Redesigning a minibinder for a ribonuclease P protein

The target was the ribonuclease P protein component from Planctomycetota: MDAAPHPPRFTFRRADRLTHAREFQAVYKAGVRKVRGPLIVFALPNGLPRARLGLSVGRRVGNAVARNRVKRLVRDAFRLERHALPPGYDLVVSVRPHEPVGLAEHRAHFSAAWRALDKEWRRREQRRGGGDAPIDPTTDASGGASGGTSGGTP

The starting binder had 69 residues: EELSSEELVEVRIDMFDDLFERAKEEGDEEETEEVLEYFLDFFLENRNPASEEYIASNPALREVLRRRQ

Predicted structure:
């Protein structure tokens, strides 16, 4: 039954999580987000050698048991993926109402969103003149960029 | 997939619920107040029927709003 979704330590590592409203606010105000399945993932570069995670699972997802399960699955996805995905982001994951799925689906959604967010931030850094300008960086299918993530509009 | 302005308000309501519950569970009074102030500011800047109804139904937000007046 206990599929070991968490390490044996029950103390959550504080350095790996966003814990204050101003941290969530900073990520949300940057407005860079991607939607994959039930996950809306926001990201902001943090200047650290690691990623940090903030979670937001509202009552529309379900009762307390359902919400806690989803939080556990997303935390596990974060732990499993952080070694293979780009560091240096504060990530906020908001979860929309959905039919329950397992860890594998949440891992796939989270990693896809994370990579897309890194690509978007790298593109933003290049357009600001921090890198080489002549190279054409237009590989962003832009389908996920409409609405709240268009460049230049904070 | 685009999110409507109503969906973005719902996302912020969900964020408030989670942050507020966590701060209260941890007994962090400073964070609890910061969460309340932050979200009241957001709702006052983004007044619509959903945010107005949410404030009206939330005693903690109503209390902070009352104190500001």
């Amino acid at each position: 039954m206990d599929a070991a979704p968490h390490p044996p330590r029950f103390t959550f590592r504080r350095a790996d999580r966003l814990t204050h409203a101003r941290e969530f606010q900073a990520v949300y105000k940057a407005g860079v987000r991607k939607v994959r399945g039930p996950l809306i993932v926001f990201a902001l570069p943090n200047g650290l050698p690691r990623a940090r995670l903030g979670l937001s699972v509202g009552r529309r997802v379900g009762n307390a048991v359902a919400r806690n399960r989803v939080k556990r699955l997303v935390r596990d996805a974060f732990r499993l993926e952080r070694h293979a995905l780009p560091p240096g982001y504060d990530l906020v994951v908001s979860v929309r109402p959905h039919e329950p799925v397992g860890l594998a689906e949440h891992r796939a959604h989270f990693s896809a969103a994370w990579r897309a967010l890194d690509k978007e931030w790298r593109r933003r850094e290049q357009r600001r003149g921090g890198g080489d300008a002549p190279i054409d960086p237009t590989t962003d299918a832009s389908g996920g960029a409409s609405g709240g993530t268009s460049g230049g509009t904070p | 997939e685009e999110l409507s302005s109503e969906e973005l308000v719902e996302v912020r309501i969900d964020m408030f619920d989670d942050l507020f519950e966590r701060a209260k569970e941890e007994g962090d009074e400073e964070e609890t107040e910061e969460v309340l102030e932050y979200f009241l500011d957001f709702f006052l800047e983004n007044r619509n029927p959903a945010s107005e109804e949410y404030i009206a139904s939330n005693p903690a937000l109503r209390e902070v709003l009352r104190r500001r007046q």

The site spanned a target helix carrying Ala21, Phe24 and Tyr28, strands carrying Ile40, Phe42 and Ser56, and basic residues including Arg59, Arg60 and Arg96. All structures and outcomes here were computed, and none was checked experimentally.

Mutant 1 combined Arg12Phe and Glu31Asp. Binder Arg12 had rested against target Tyr28, while Glu31 hydrogen-bonded to target His20 and the Ala21 backbone. In predicted binding, the pair made the binder far superior to the start, and both were kept. The binder shifted, with Phe12 grazing target Phe42, Asp31 forming a salt bridge to target Arg22, and Glu7 forming one to target Arg96. Removing a positive charge near a basic surface may have helped, but neither replacement was tested alone.

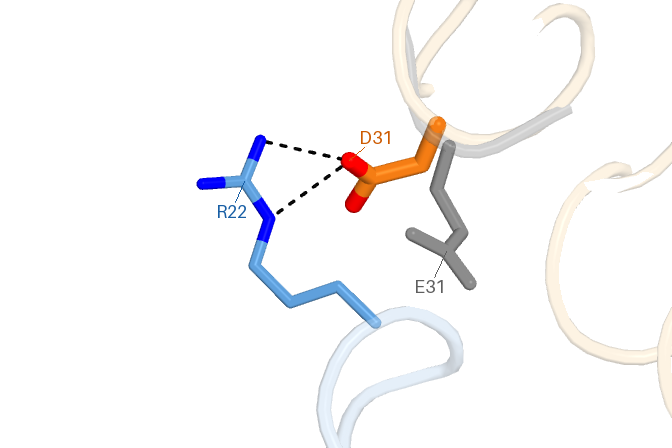
Glu31Asp beside target Arg22, with the old binder laid onto the new pose, the old side chain gray, the new one orange and target residues blue. Dashes in these pictures mark polar contacts in a single prediction; the text follows the consensus of the predictions, so the two can differ.

Mutant 2 was Met15Phe, at a methionine touching target Tyr28 and Phe42. When it was introduced, modelled binding was greatly weakened. The ring kept those neighbours and added target Ser56 and Ser94, while binder Val11 left target Arg96. A rigid ring probably fitted worse than a flexible chain, despite reaching more of the surface.

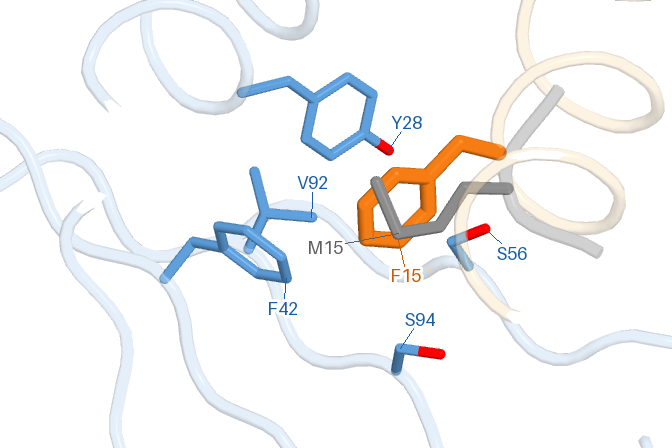
Met15Phe among target Tyr28, Phe42, Ser56 and Ser94.

Mutant 3 paired Val11Met with Ala23Tyr. The valine had contacted target Arg96, and the alanine had skimmed target Ala21. This variant lost much of its predicted affinity. Binder Met11 reached target Ile40, Phe42 and Ser94, and Tyr23 met target His20 and Ala21, but binder Leu8 came off target Arg33. The added bulk may have disturbed the helix's seating.

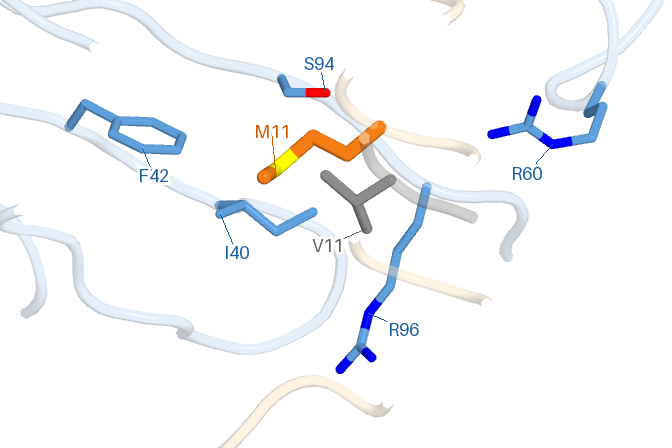
Val11Met near target Ile40, Phe42, Ser94 and Arg96.

Mutant 4, Tyr38Leu, replaced a ring lying against target Gln25, Tyr28 and Lys29 and hydrogen-bonded to the Tyr28 backbone. Computed affinity stood above that of the running best, so the leucine was carried forward. The binder moved again, setting Leu38 against target Ala21, Arg22 and Gln25, and Phe12 against target Tyr28. Binder Asp18 gained a hydrogen bond to target Ser56. The smaller side chain plausibly let the helices settle more favorably.

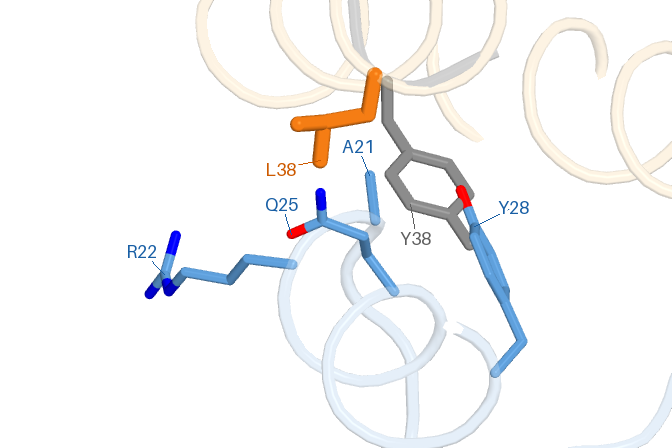
Tyr38Leu near target Ala21, Arg22, Gln25 and Tyr28, with the old binder laid onto the new pose.

Mutant 5 was Ala60Val, in the binder's fourth helix, where alanine had no lasting target contact. Predicted affinity went down sharply. Valine made no lasting contact either, yet binder Glu7 lost its bridge to target Arg96. The local contacts did not explain this.

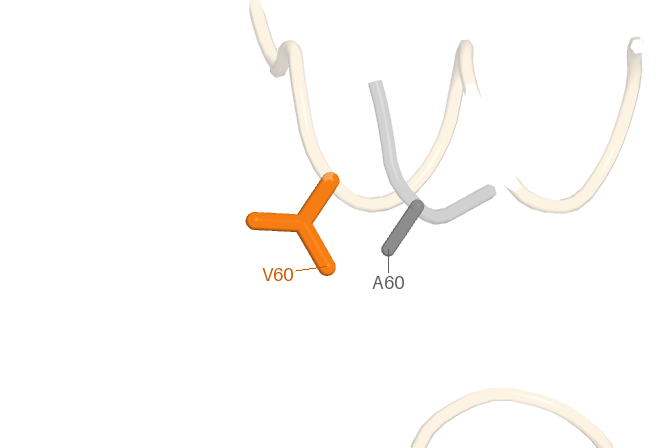
Ala60Val, with no target residue close enough to draw.

Mutant 6 combined Leu8Phe and Met15Phe. The leucine had touched target Arg33, and the methionine now lay against target Tyr28, Ser56 and Val92. The pair was predicted to make the binder far inferior to the running best. No reliable pose emerged. Phe15 had already fared badly alone, so Phe8 could not be judged.

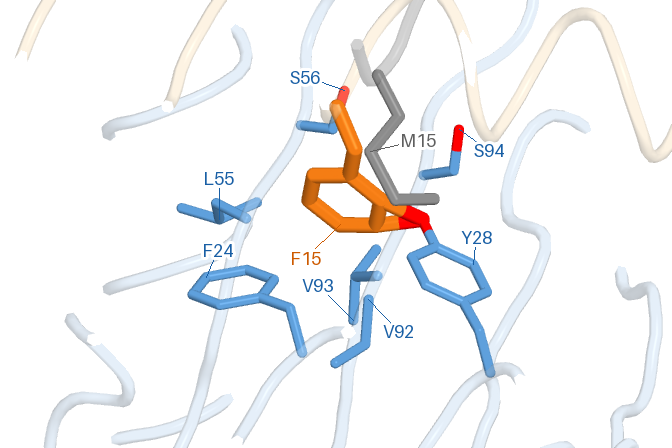
Met15Phe near target Phe24, Tyr28, Ser56 and Val92.

Mutant 7 carried Glu1Trp and Leu38Thr. The terminal glutamate had touched target Val35, and the leucine target Ala21, Arg22 and Gln25. With both introduced, computed binding was much weakened. The tryptophan stayed on Val35, but the threonine missed target Arg22, and binder Asp31 lost its hydrogen bond to the target Ala21 backbone. Threonine may have been too short and polar, though Trp1 could also have contributed.

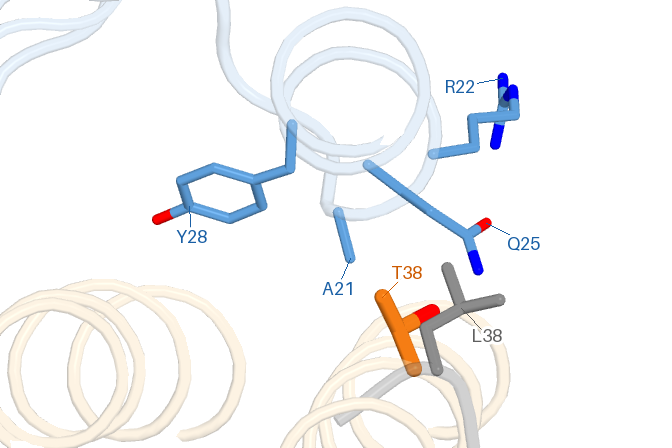
Leu38Thr beside target Ala21, Arg22, Gln25 and Tyr28.

Mutant 8 joined Asp17Leu and Arg22Tyr. Binder Asp17 had formed a salt bridge with target Arg59, and the binder's Arg22 had hydrogen-bonded to the target Leu55 backbone. The variant suffered a large loss of predicted affinity. It could not be placed with confidence, perhaps because both polar anchors had been replaced.

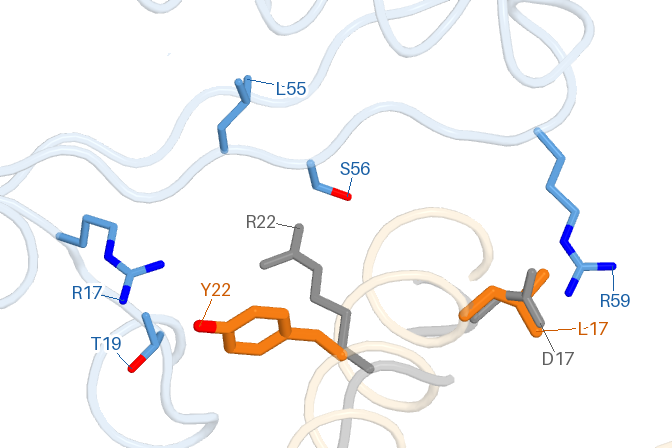
Arg22Tyr and Asp17Leu near target Leu55 and Arg59, with the variant laid onto the earlier pose.

Mutant 9 combined Met15Val and Leu19Met, where the methionine had contacted target Tyr28, Ser56 and Val92, and the leucine target Phe24. Modelled affinity stood far below that of the running best. Binder Val15 no longer reached target Val92, Met19 touched target Ala21 and Phe24, and Glu7 lost its salt bridge. Short, branched valine may have underfilled the space and suited the helix poorly, although its effect was not isolated.

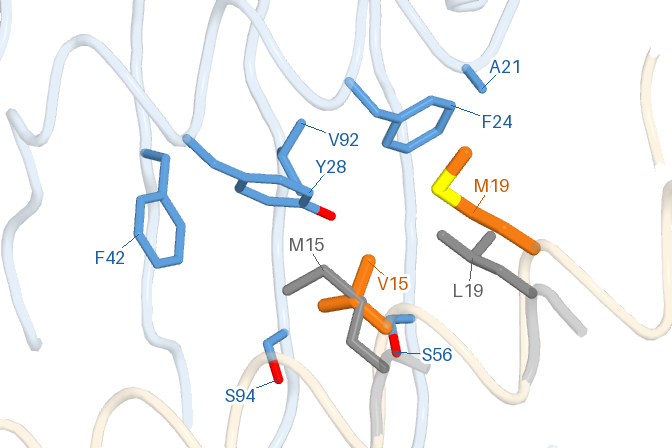
Met15Val and Leu19Met near target Ala21, Phe24, Tyr28 and Val92.

Mutant 10 paired Leu19Arg with Asp31Phe, changing the binder's contacts with target Phe24 and the Ala21 backbone, respectively. Predicted affinity fell steeply, and no dependable pose was found. Either a charge in a hydrophobic contact or the loss of a hydrogen-bonding side chain could have been responsible.

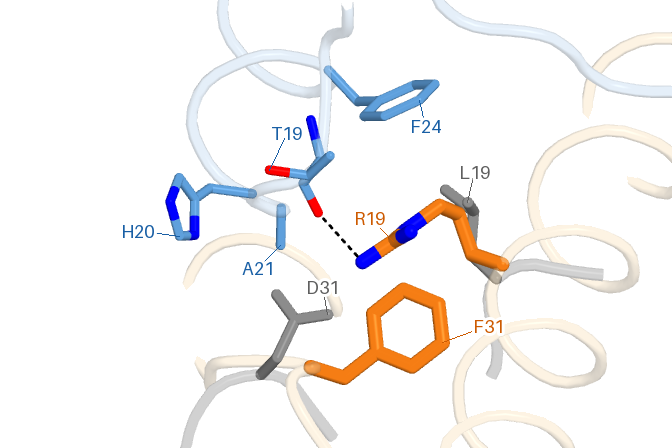
Leu19Arg and Asp31Phe near target Thr19, His20, Ala21 and Phe24.

Mutant 11 combined Met15Trp and Phe39Met, both at residues touching target Tyr28. For binding, the pair was predicted to leave the design far inferior to the running best. Its placement was uncertain. Tryptophan may have crowded position 15, but the loss of the binder's Phe39 ring could also have mattered.

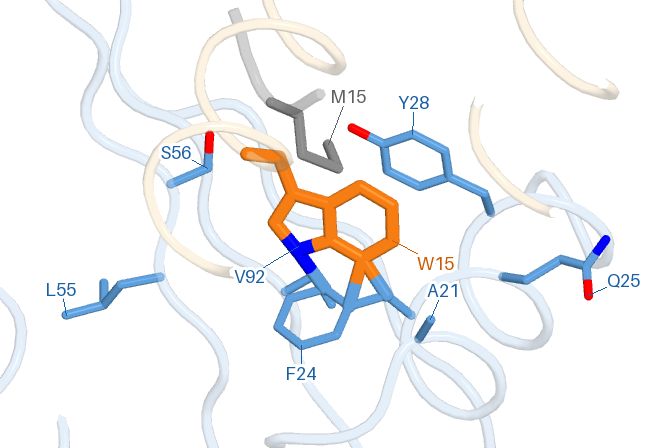
Met15Trp among target Phe24, Tyr28, Ser56 and Val92.

Mutant 12, Asp31Arg, changed only the aspartate bonded to the target Ala21 backbone. When it was introduced, expected binding was greatly weakened. Arginine merely brushed target Thr19 and His20, binder Met15 left target Tyr28, and Glu7 lost its salt bridge. The start of a helix generally favors an acidic partner, which probably made arginine unsuitable here.

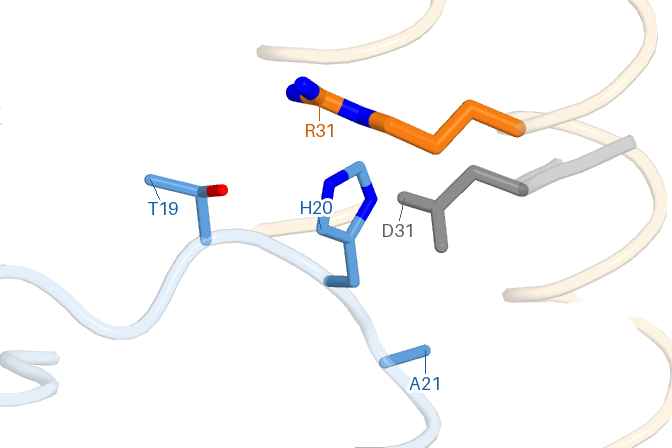
Asp31Arg beside target Thr19, His20 and Ala21.

Mutant 13 combined Phe16Met and Asp31Glu. The phenylalanine had no persistent target contact, while the aspartate held the target Ala21 backbone. This variant gained predicted affinity and became the running best. Glutamate, the starting residue, kept the backbone bond and again lay against and hydrogen-bonded to target His20. Binder Met16 made no steady contact, but Met15 gained target Phe24. Glutamate's longer reach was a plausible cause, as was an indirect effect of Met16.

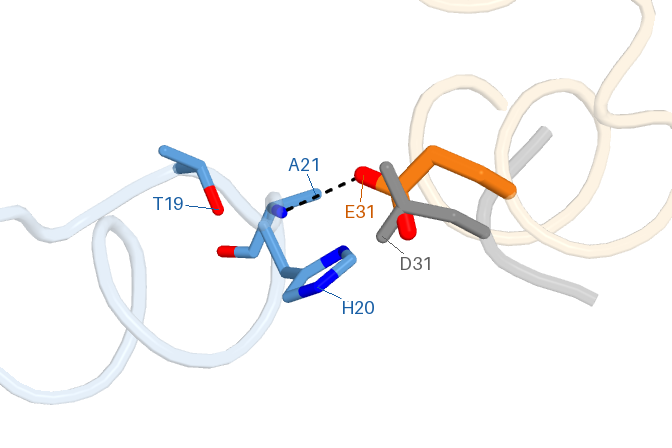
Asp31Glu beside target Thr19, His20 and Ala21.

Mutant 14 carried Glu10Gln and Phe42Val, at binder residues that had only grazed target Arg60 and Tyr28, respectively. Computed affinity stood below that of the running best. The glutamine remained marginal, and the valine met target Gln25, Tyr28 and Lys29. However, binder Glu7, Val11 and Phe12 parted from target Arg96, Ile40 and Phe42, respectively, losses that may have outweighed the new contacts.

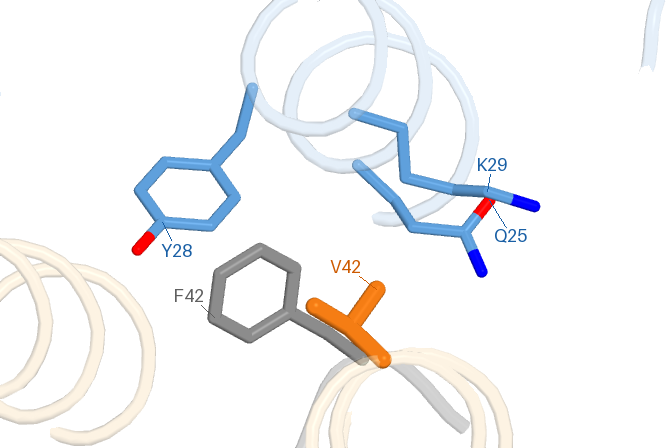
Binder Phe42Val near target Gln25, Tyr28 and Lys29, with the old binder laid onto the new pose.

Mutant 15 was Arg22Tyr alone, at the binder arginine bonded to the target Leu55 backbone and close to the like-charged target Lys71. Predicted affinity dropped sharply. Tyrosine rested on target Thr19 without that bond, and binder Glu7, Val11 and Met15 lost contacts. The backbone bond was probably worth more than relief from charge repulsion.

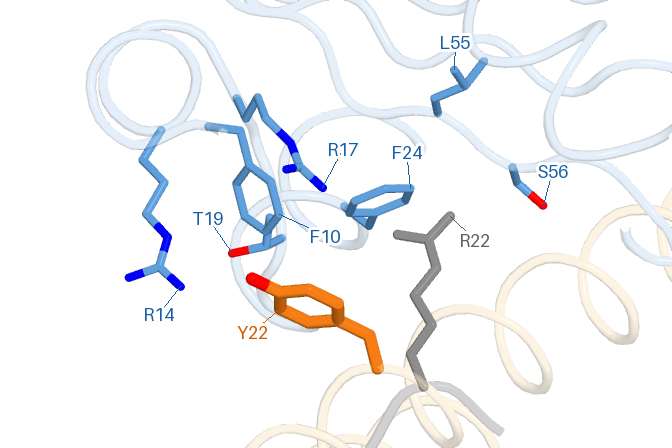
Binder Arg22Tyr near target Arg17, Thr19, Phe24 and Leu55.

Mutant 16 was Leu19Lys, at the leucine against target Phe24. In modelled binding, it made the binder inferior to the running best. Lysine touched target Ala21 and Phe24 and hydrogen-bonded to the Thr19 backbone, but the binder's contacts from Glu7 to target Arg96, Val11 to Ile40 and Phe12 to Phe42 disappeared. Accommodating the charged tip may have unsettled the rest of the helix.

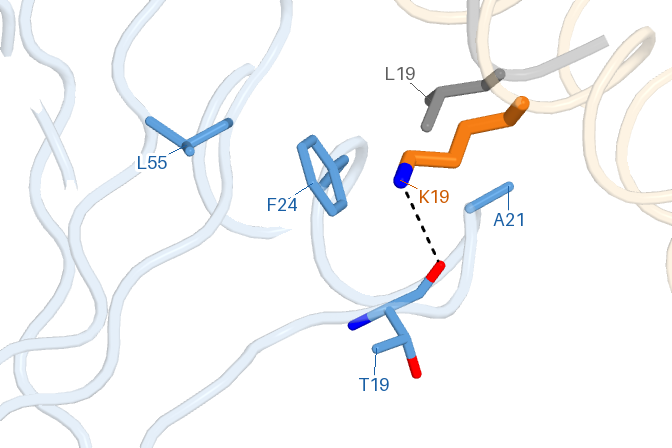
Leu19Lys near target Thr19, Ala21, Phe24 and Leu55.

Mutant 17, Phe12Trp, enlarged the ring touching target Tyr28 and Phe42. With it introduced, predicted binding was much weakened. Tryptophan traded target Phe42 for Gln25, binder Met15 left target Tyr28, and Glu7 lost its salt bridge. The larger ring probably could not occupy the same niche.

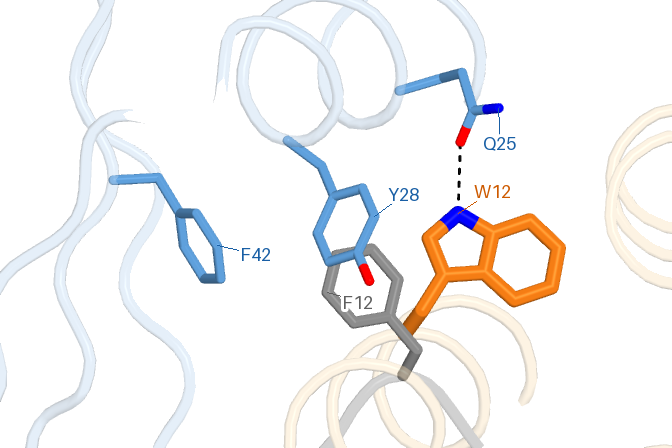
Phe12Trp near target Gln25, Tyr28 and Phe42.

The overall best was mutant 13, which differed from the start by Arg12Phe, Phe16Met and Tyr38Leu. It was predicted to bind far better than the start, with a confidently modelled interface.

Its sequence was: EELSSEELVEVFIDMMDDLFERAKEEGDEEETEEVLELFLDFFLENRNPASEEYIASNPALREVLRRRQ

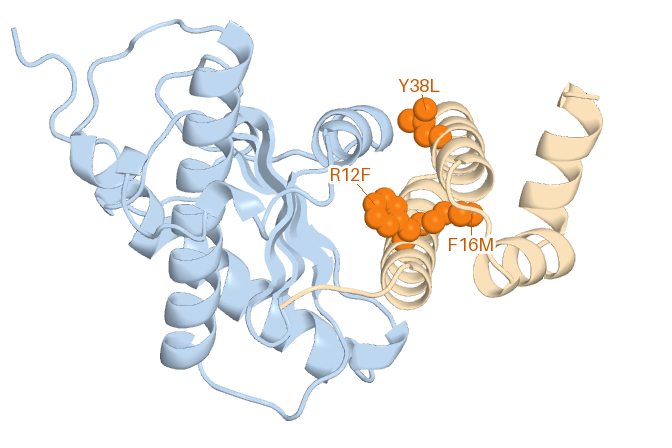
The final complex, with the target pale blue, the binder pale orange and side chains that differ from the start as orange spheres.

The predictions favored a closely sized hydrophobic centre on the binder: Phe12 against target Tyr28 and Phe42, flexible Met15 among target Phe24, Tyr28, Ser56 and Val92, Leu19 on target Phe24, and Leu38 along the target helix. Around it, they favored an acid at binder position 31 for the target Ala21 backbone, with glutamate also reaching His20, and arginine at binder position 22 for the target Leu55 backbone. The best design also paired its Glu7 with target Arg96, Asp14 with target Arg60, and Asp17 and Glu21 with target Arg59.

The predictions disfavored tryptophan at binder position 12, aromatic rings at 15, positive charge at 19 or 31, tyrosine at 22 and, away from the interface, valine at 60. New local contacts often failed to pay when established ones were lost elsewhere.